Minibinder design against a bacterial glycine cleavage system H protein

Target sequence: MSYPDDRKYTDTHEWVIFDPEEATIGITDYAAHQLGELVYLELPDVGDRIEAGSECGVVESVKAANDVIAPISGEVTEINIAAVEEPKKVNDDPHGSGWLIKIKPDKPEQMRDLNNAAAYEELLGEE

Starting minibinder: PLDPERAARFRRIADRRLAKLAREGTEEQWLFVRIFLEFLKAMGYDEIADDMKRRAEEIERRQ

The predicted pose of the binder on its target:
Amino acid sequence: MSYPDDRKYTDTHEWVIFDPEEATIGITDYAAHQLGELVYLELPDVGDRIEAGSECGVVESVKAANDVIAPISGEVTEINIAAVEEPKKVNDDPHGSGWLIKIKPDKPEQMRDLNNAAAYEELLGEE
Amino acid sequence: PLDPERAARFRRIADRRLAKLAREGTEEQWLFVRIFLEFLKAMGYDEIADDMKRRAEEIERRQ
């Protein structure tokens, strides 16, 4: 699968579309596929602060759970209520309408530590 | 069968959600509580769900 170039990716399968006023965070298609159909999302509240490299949420399927690791630091400005109400939306469109949270980033330099699409694809082991 | 490590995680989530609900009680927080209770019941964690529901009802009466 070709991964969108408009964002950066973590080694733990999160993505972030950067904007200085509102960055958007979700999980990759790879992560969503590995977990199977999601049934519950535990997300931070609007106004909570998240820290790069620390867990900021959990995605639960019937069989497994993964922590969502914050790709960059900031204050949560929005959560995807539609996905909270229907977690399958994350499986259906993980890179688009299946986003998880939006933040106001406060350490934009942290984007430099993240993978572009090509580096992420290499991490997934394209042999 | 119920996984004790997963049950412990759900108890921590319930406690965290109830604490925020008691302090603030926003509509969004109530939505999360209702969704999590349904998830717990669907997954077979009835004892955790029943305890969380009782505690949420107590908070509601105080608000």
């Amino acid at each position: 699968m070709s991964y969108p170039d408009d964002r950066k990716y973590t080694d733990t399968h999160e993505w972030v579309i950067f904007d200085p006023e509102e960055a958007t965070i979700g999980i990759t298609d790879y992560a969503a596929h590995q977990l199977g159909e999601l049934v519950y999302l535990e997300l931070p509240d609007v106004g909570d602060r998240i820290e790069a490299g620390s867990e900021c949420g959990v995605v639960e399927s019937v069989k497994a759970a993964n922590d969502v690791i914050a790709p960059i630091s900031g204050e949560v400005t929005e959560i995807n209520i539609a996905a909270v109400e229907e977690p399958k939306k994350v499986n259906d469109d993980p890179h688009g309408s299946g986003w998880l949270i939006k933040i106001k980033p406060d350490k934009p330099e942290q984007m430099r530590d993240l993978n572009n699409a090509a580096a992420y694809e290499e991490l997934l082991g394209e042999e | 069968p119920l996984d004790p490590e997963r049950a412990a995680r759900f108890r921590r989530i319930a406690d965290r959600r109830l604490a925020k609900l008691a302090r603030e009680g926003t509509e969004e927080q109530w939505l999360f509580v209702r969704i999590f209770l349904e998830f717990l019941k669907a997954m077979g964690y009835d004892e955790i769900a029943d305890d969380m529901k009782r505690r949420a009802e107590e908070i509601e009466r105080r608000q």

All structures and binding outcomes here are computed predictions, with no affinity measurements behind them.

1. Combining K20H and E28Y is predicted to weaken binding relative to the starting design. In the binder's first helix, K20 forms salt bridges with target D45 and D48, while E28 in the second helix rests against target I79 and I81. The mutant cannot be placed reliably on the target. Histidine is shorter than lysine and mostly neutral, so lost charge pairing is a plausible cause, though the tyrosine may contribute. The starting sequence remains the working design.

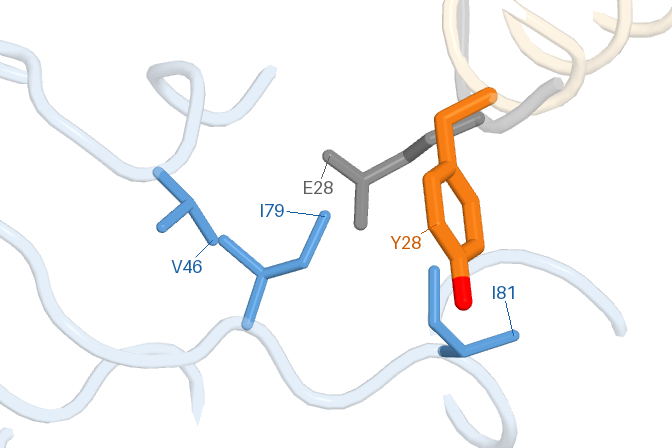
E28Y beside target V46, I79 and I81, with the old side chain in gray, the new one in orange and target residues in blue. The close-ups each come from a single predicted structure, whose polar contacts are dashed; the text goes by what most predictions agree on, which may be fewer bonds.

2. K20A with F39I gives a large predicted loss, and no dependable binding position emerges. Alanine cannot replace the lysine's salt bridges. On the second helix, F39 lies against target V39, Y40 and E60, and a smaller, branched isoleucine probably covers that patch less well. Either change could be responsible, and neither is kept.

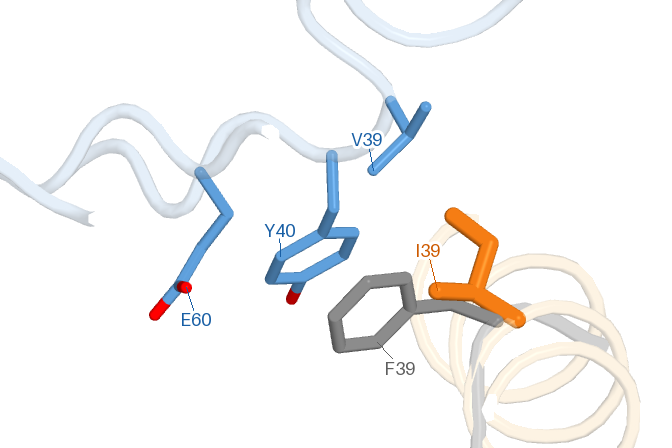
F39I laid onto the earlier design's pose, near target V39, Y40 and E60.

3. The pair L31P and I35W is strongly disfavored by the calculation. One helical turn apart, L31 touches target I81 and E85, and I35 sits against target Y40, V84 and E85. The mutant's placement is uncertain. Proline is likely to disrupt the second helix, and tryptophan may be too bulky for the space that isoleucine fills.

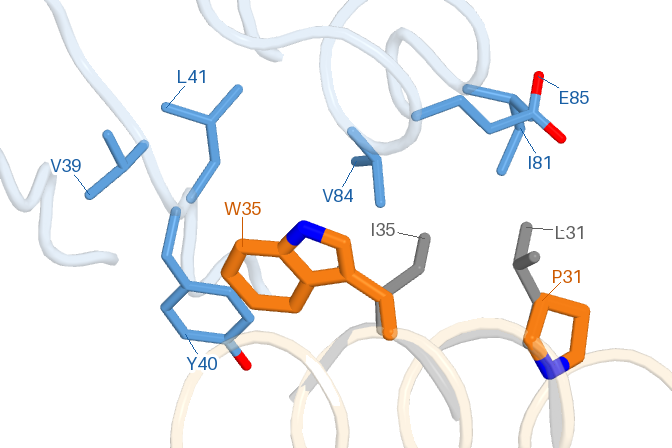
I35W and L31P laid onto the earlier design's pose, near target Y40, I81, V84 and E85.

4. With F32H and F36V, the binder is much less likely to bind, by the model. Both phenylalanines belong to the second helix, F32 meeting target I79 and V84 and F36 meeting target Y40. No trustworthy complex results. Shrinking both side chains may leave this hydrophobic surface poorly covered, and valine is also a weak helix former.

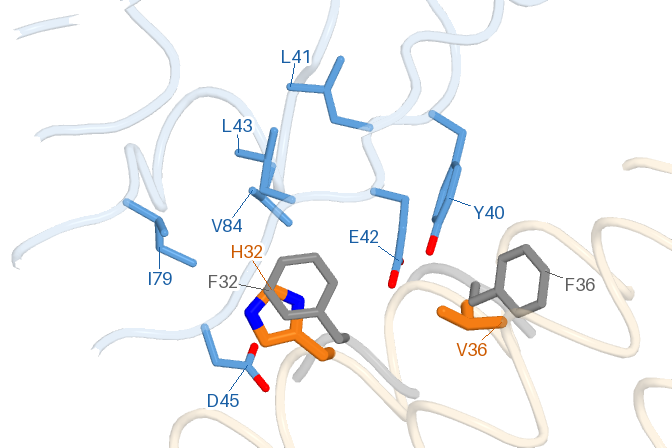
F32H and F36V with target Y40, L43, I79 and V84.

5. Together, I13V, E28I and F32Y bring a predicted loss. In the first helix, I13 rests on target E42, whereas the shorter valine only grazes target Y40 and E42. I28 retains target I81 but not I79, and binder L31 loses touch with target I81. Y32 keeps the phenylalanine's contacts and adds a hydrogen bond to the backbone of target L43. Looser packing may outweigh that bond, and the working design stays the same.

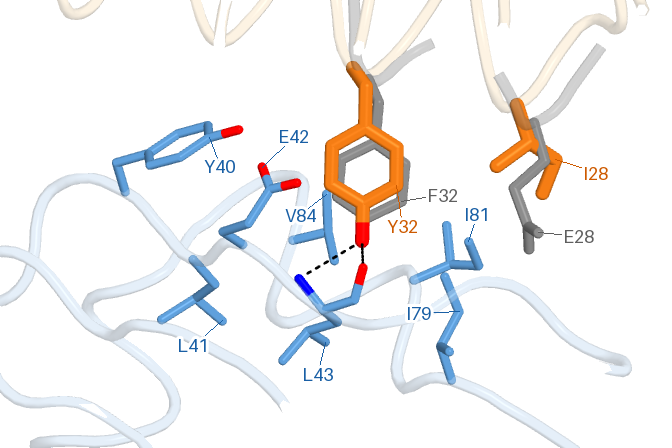
F32Y and E28I among target L43, I79, I81 and V84.

6. F10Y, K20R and F36L are jointly predicted to strengthen binding. Y10, in the first helix, still lies against target E60 and now hydrogen-bonds to it. R20 preserves both salt bridges to target D45 and D48, and L36 preserves the contact with target Y40. Target I81 gains a contact with binder F32 and loses one with L31. The new hydrogen bond or arginine's broader charged group could help, but their effects cannot be separated. This mutant becomes the working design.

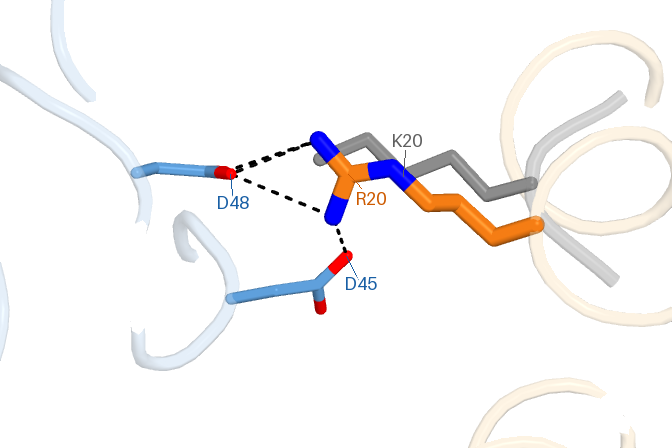
K20R next to target D45 and D48.

7. The calculation favors I13M with F32R. The longer M13 reaches target Y40 as well as E42. R32 gives up the phenylalanine's contact with target V84 but still lies along I79 and I81, while forming a salt bridge with target D45 and hydrogen bonds to the backbone of L43 and P44. Arginine seems suited to this boundary, with a carbon chain for the hydrophobic side and a charged tip for the acidic loop. Binder L31 regains target I81, although R17 loses its bonds to target E42 and L43. Both changes enter the working design.

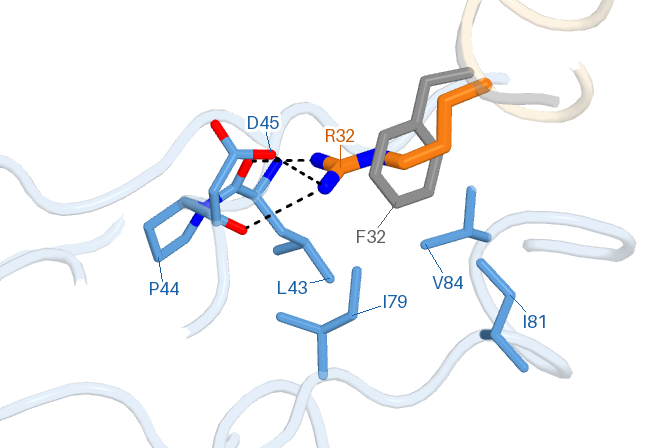
F32R with target L43, P44, D45, I79, I81 and V84.

8. R16G plus L31F is predicted to weaken binding. Glycine removes the salt bridge from R16 to target E42 and may destabilize the first helix. F31 adds target V84 to the leucine's contacts with I81 and E85, but binder R32 loses its hydrogen bond to target P44 and I35 loses target E85. The larger ring may be displacing its neighbors. The changes are dropped.

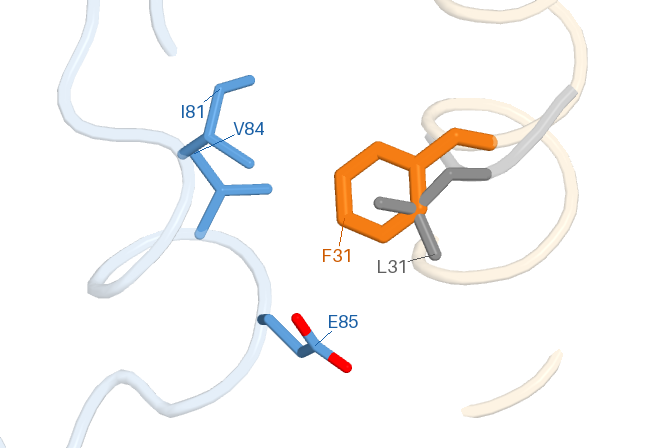
L31F against target I81, V84 and E85.

9. A large predicted loss follows E28H and M43E. H28 touches target I79 and I81, where the working design's glutamate touches only I81. At the far end of the second helix, M43 just brushes target V62, and glutamate there makes no lasting contact. These small differences do not explain the size of the loss, although added negative charge near an acidic target may play a part.

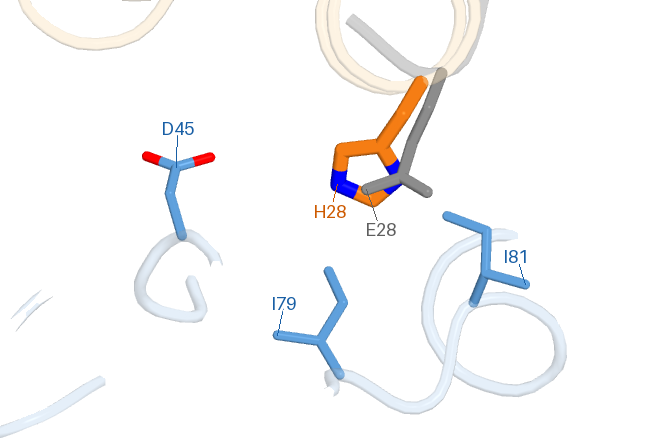
E28H near target D45, I79 and I81.

10. Y10K and R20Y make the mutant far less likely to bind, by the model, and leave its position on the target unresolved. The changes remove the tyrosine that hydrogen-bonds to target E60 and the arginine that pairs with target D45 and D48. This echoes the losses in mutants 1 and 2, which also lack a positive charge at position 20, but K10 may share the blame.

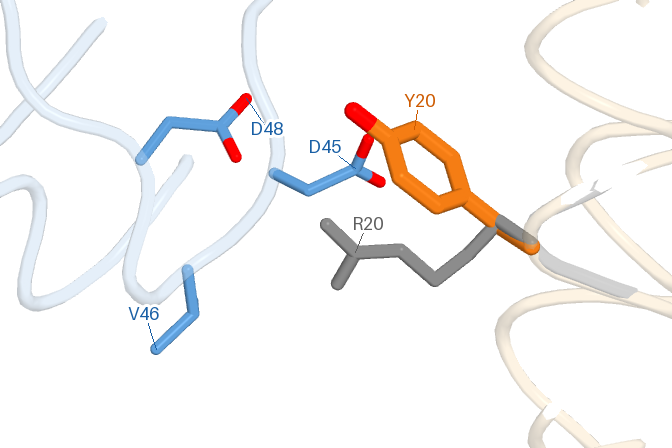
R20Y laid onto the earlier design's pose, beside target D45, V46 and D48.

11. R20K with M43Q leaves predicted binding about the same. K20 still touches target D45, though without the arginine's salt bridges, and Q43 gives up the faint contact with target V62. Retaining the positive charge at position 20 may be enough. The tolerance of neutral glutamine also suggests that losing methionine is not by itself the trouble in mutant 9. The working design is unchanged.

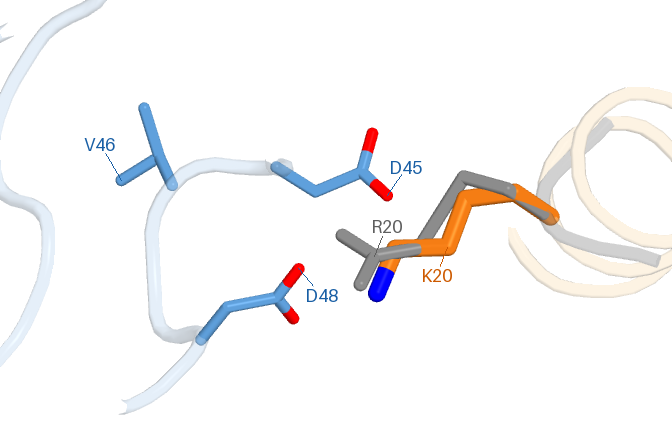
R20K alongside target D45, V46 and D48.

12. Changing two binder glutamates, E38A in the second helix and E60A in the third, yields a predicted gain. Neither position holds a steady contact with the target before or after, so contacts offer no explanation. Removing two negative charges may reduce repulsion from the acidic target, and alanine may also steady the helices. Both changes join the working design.

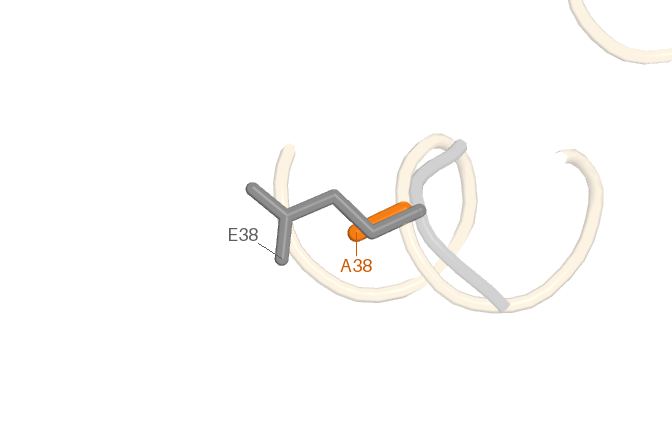
E38A, with no target residue close enough to be drawn.

13. R16Y and F39Y together are predicted to weaken binding sharply. R16, which here pairs with target E42 and hydrogen-bonds to the backbone of L43, gives way to a tyrosine that hydrogen-bonds to target D45. Y39 keeps the contacts with target V39, Y40 and E60 and adds a hydrogen bond to that glutamate. The new bonds may be poor compensation for a salt bridge, or the hydroxyl at position 39 may be costly to bury. Neither change is retained.

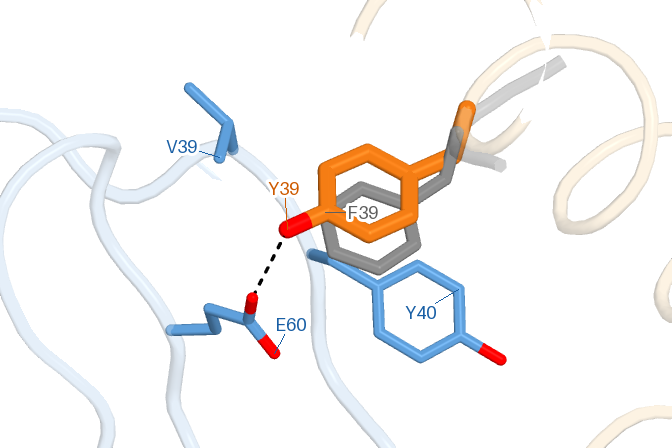
F39Y against target V39, Y40 and E60.

14. Y10L with M13I is favored by the calculation. L10 gives up the hydrogen bond to target E60 and hardly reaches that residue, while I13 keeps target E42 and exchanges Y40 for V58. Binder R9 loses a salt bridge with target E60, but R6 gains hydrogen bonds to the backbone of target S61 and V62 and a contact with A64. The new combination may let the beginning of the first helix settle against this loop. The mutant becomes the working design.

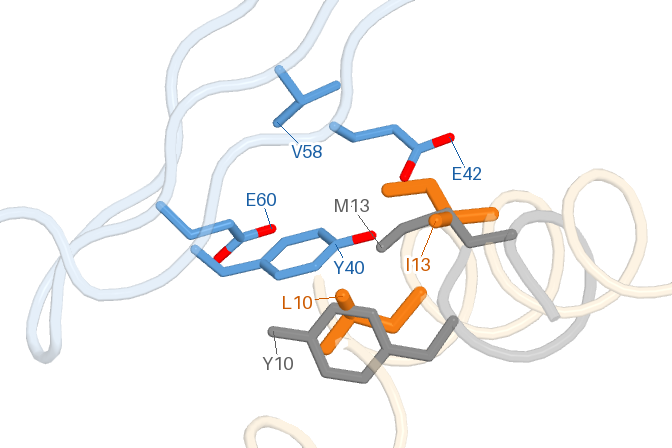
M13I and Y10L with target Y40, E42, V58 and E60.

15. R32M combined with L36H produces a large predicted loss, with no reliable arrangement of the complex. Methionine might still reach target I79, but it cannot reproduce the arginine's salt bridge to target D45 or its hydrogen bonds to L43 and P44. Histidine puts a polar ring where leucine meets target Y40. Since uncharged F32 supports a defined complex in earlier designs, the histidine may be an important part of the loss.

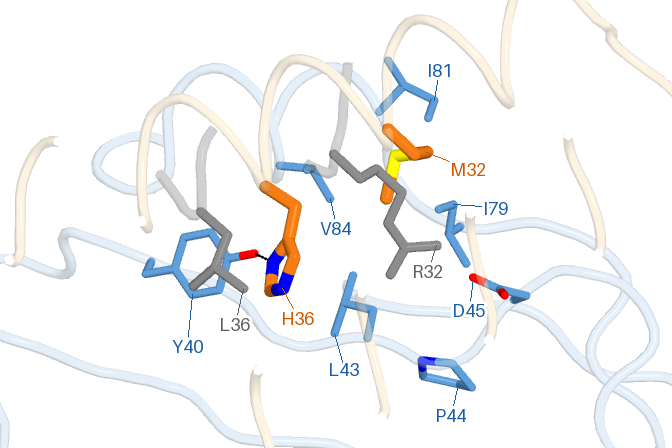
R32M and L36H near target Y40, L43, P44, D45 and I79.

16. The model rates L10F with L36R as far less likely to bind and finds no convincing placement. L10 only skims target E60, and phenylalanine is accommodated there in the starting design. Suspicion therefore falls more on R36, which puts a charge in place of the hydrophobic contact with target Y40. The working design keeps both leucines.

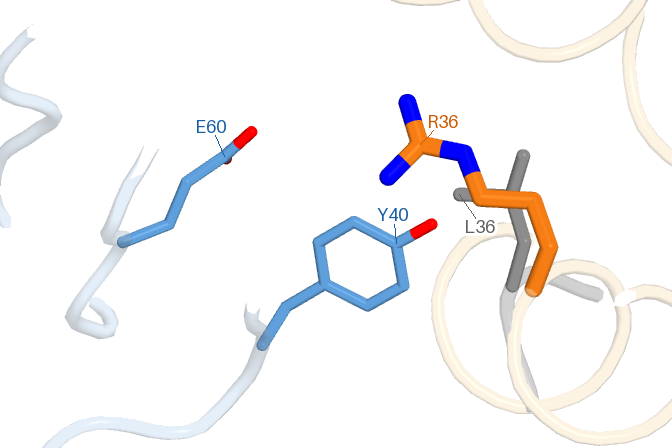
L36R beside target Y40 and E60.

17. R6H and I13R are heavily disfavored by the calculation. H6 maintains none of the arginine's contacts with target E60, S61, V62 and A64. R13 forms its own salt bridge with target E60 and touches Y40 and E42, but loses V58. Binder R9 also leaves target V58, and M43 leaves target V62. A salt bridge from position 13 apparently cannot make up for the lost hold on the loop and the lost packing.

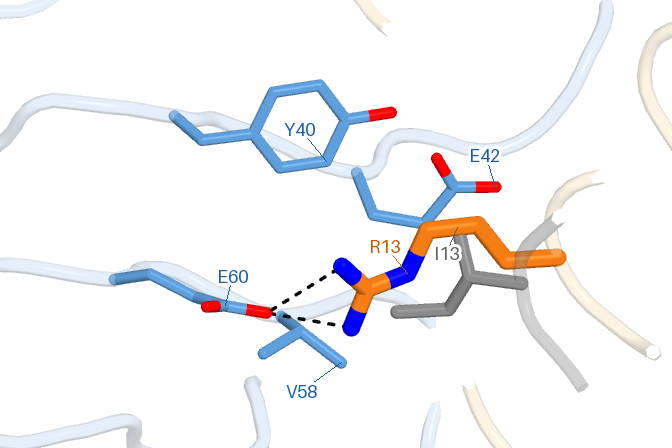
I13R among target Y40, E42, V58 and E60.

18. L2P with L10Y is predicted to weaken binding greatly. Position 2, in the binder's N-terminal loop, has no steady target contact as either residue. Y10 restores the packing and hydrogen bond to target E60, but binder R6 loses its contacts with target S61, V62 and A64. This reverses the exchange seen in mutant 14 and suggests that tyrosine interferes with R6, though an effect of the proline cannot be excluded. Both changes are discarded.

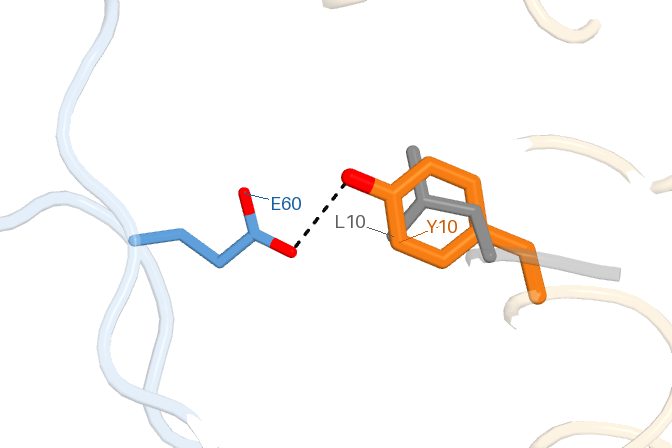
L10Y next to target E60.

The best design overall is mutant 14, which carries F10L, K20R, F32R, F36L, E38A and E60A relative to the start. Its predicted binding is far stronger than that of the starting design, and its interface is modelled with confidence.

Final minibinder: PLDPERAARLRRIADRRLARLAREGTEEQWLRVRILLAFLKAMGYDEIADDMKRRAEEIARRQ

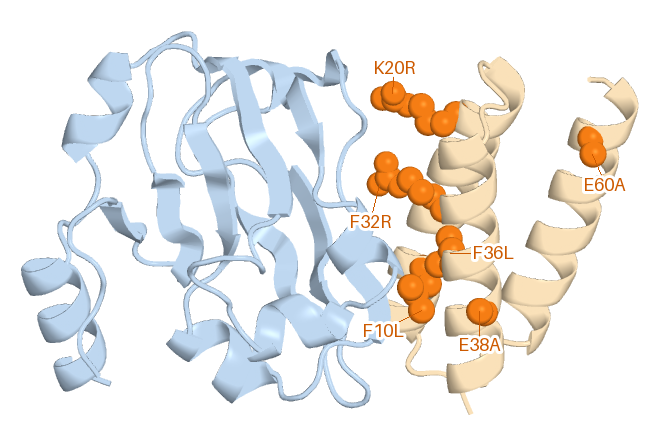
The whole final complex, with the target in pale blue, the binder in pale orange and side chains that differ from the start as orange spheres.

The predictions favor a binder that meets this target's acidic residues with long, positively charged side chains. Binder R6 pairs with target E60 and holds the backbone of S61 and V62. R16 and R17 engage target E42, while R17, R20 and R32 converge on target D45, with R20 also reaching D48. Lysine appears acceptable at position 20. Arginine suits position 32, where it can both lie against target I79 and bond to the backbone of L43 and P44.

Alongside these charges, the calculation favors hydrophobic packing: binder L31 and I35 over target I81, V84 and E85, and I35, L36 and F39 around target Y40. On the first helix, the preferred combination is isoleucine at position 13, against target E42 and V58, and leucine at position 10, which seems to leave R6 free to reach its loop. Binder position 43 tolerates glutamine, and positions 38 and 60 fare better as a pair of alanines than as glutamates.

Because the changes come in combinations, the cautions about individual positions are inferences. The predictions argue against removing the positive charge at binder positions 6, 16 or 20, placing polar or charged residues at 36, replacing F39, introducing proline or glycine into the interface helices, and adding negative charge. An extra hydrogen bond to the target does not reliably bring a predicted gain, especially when existing contacts are lost with it.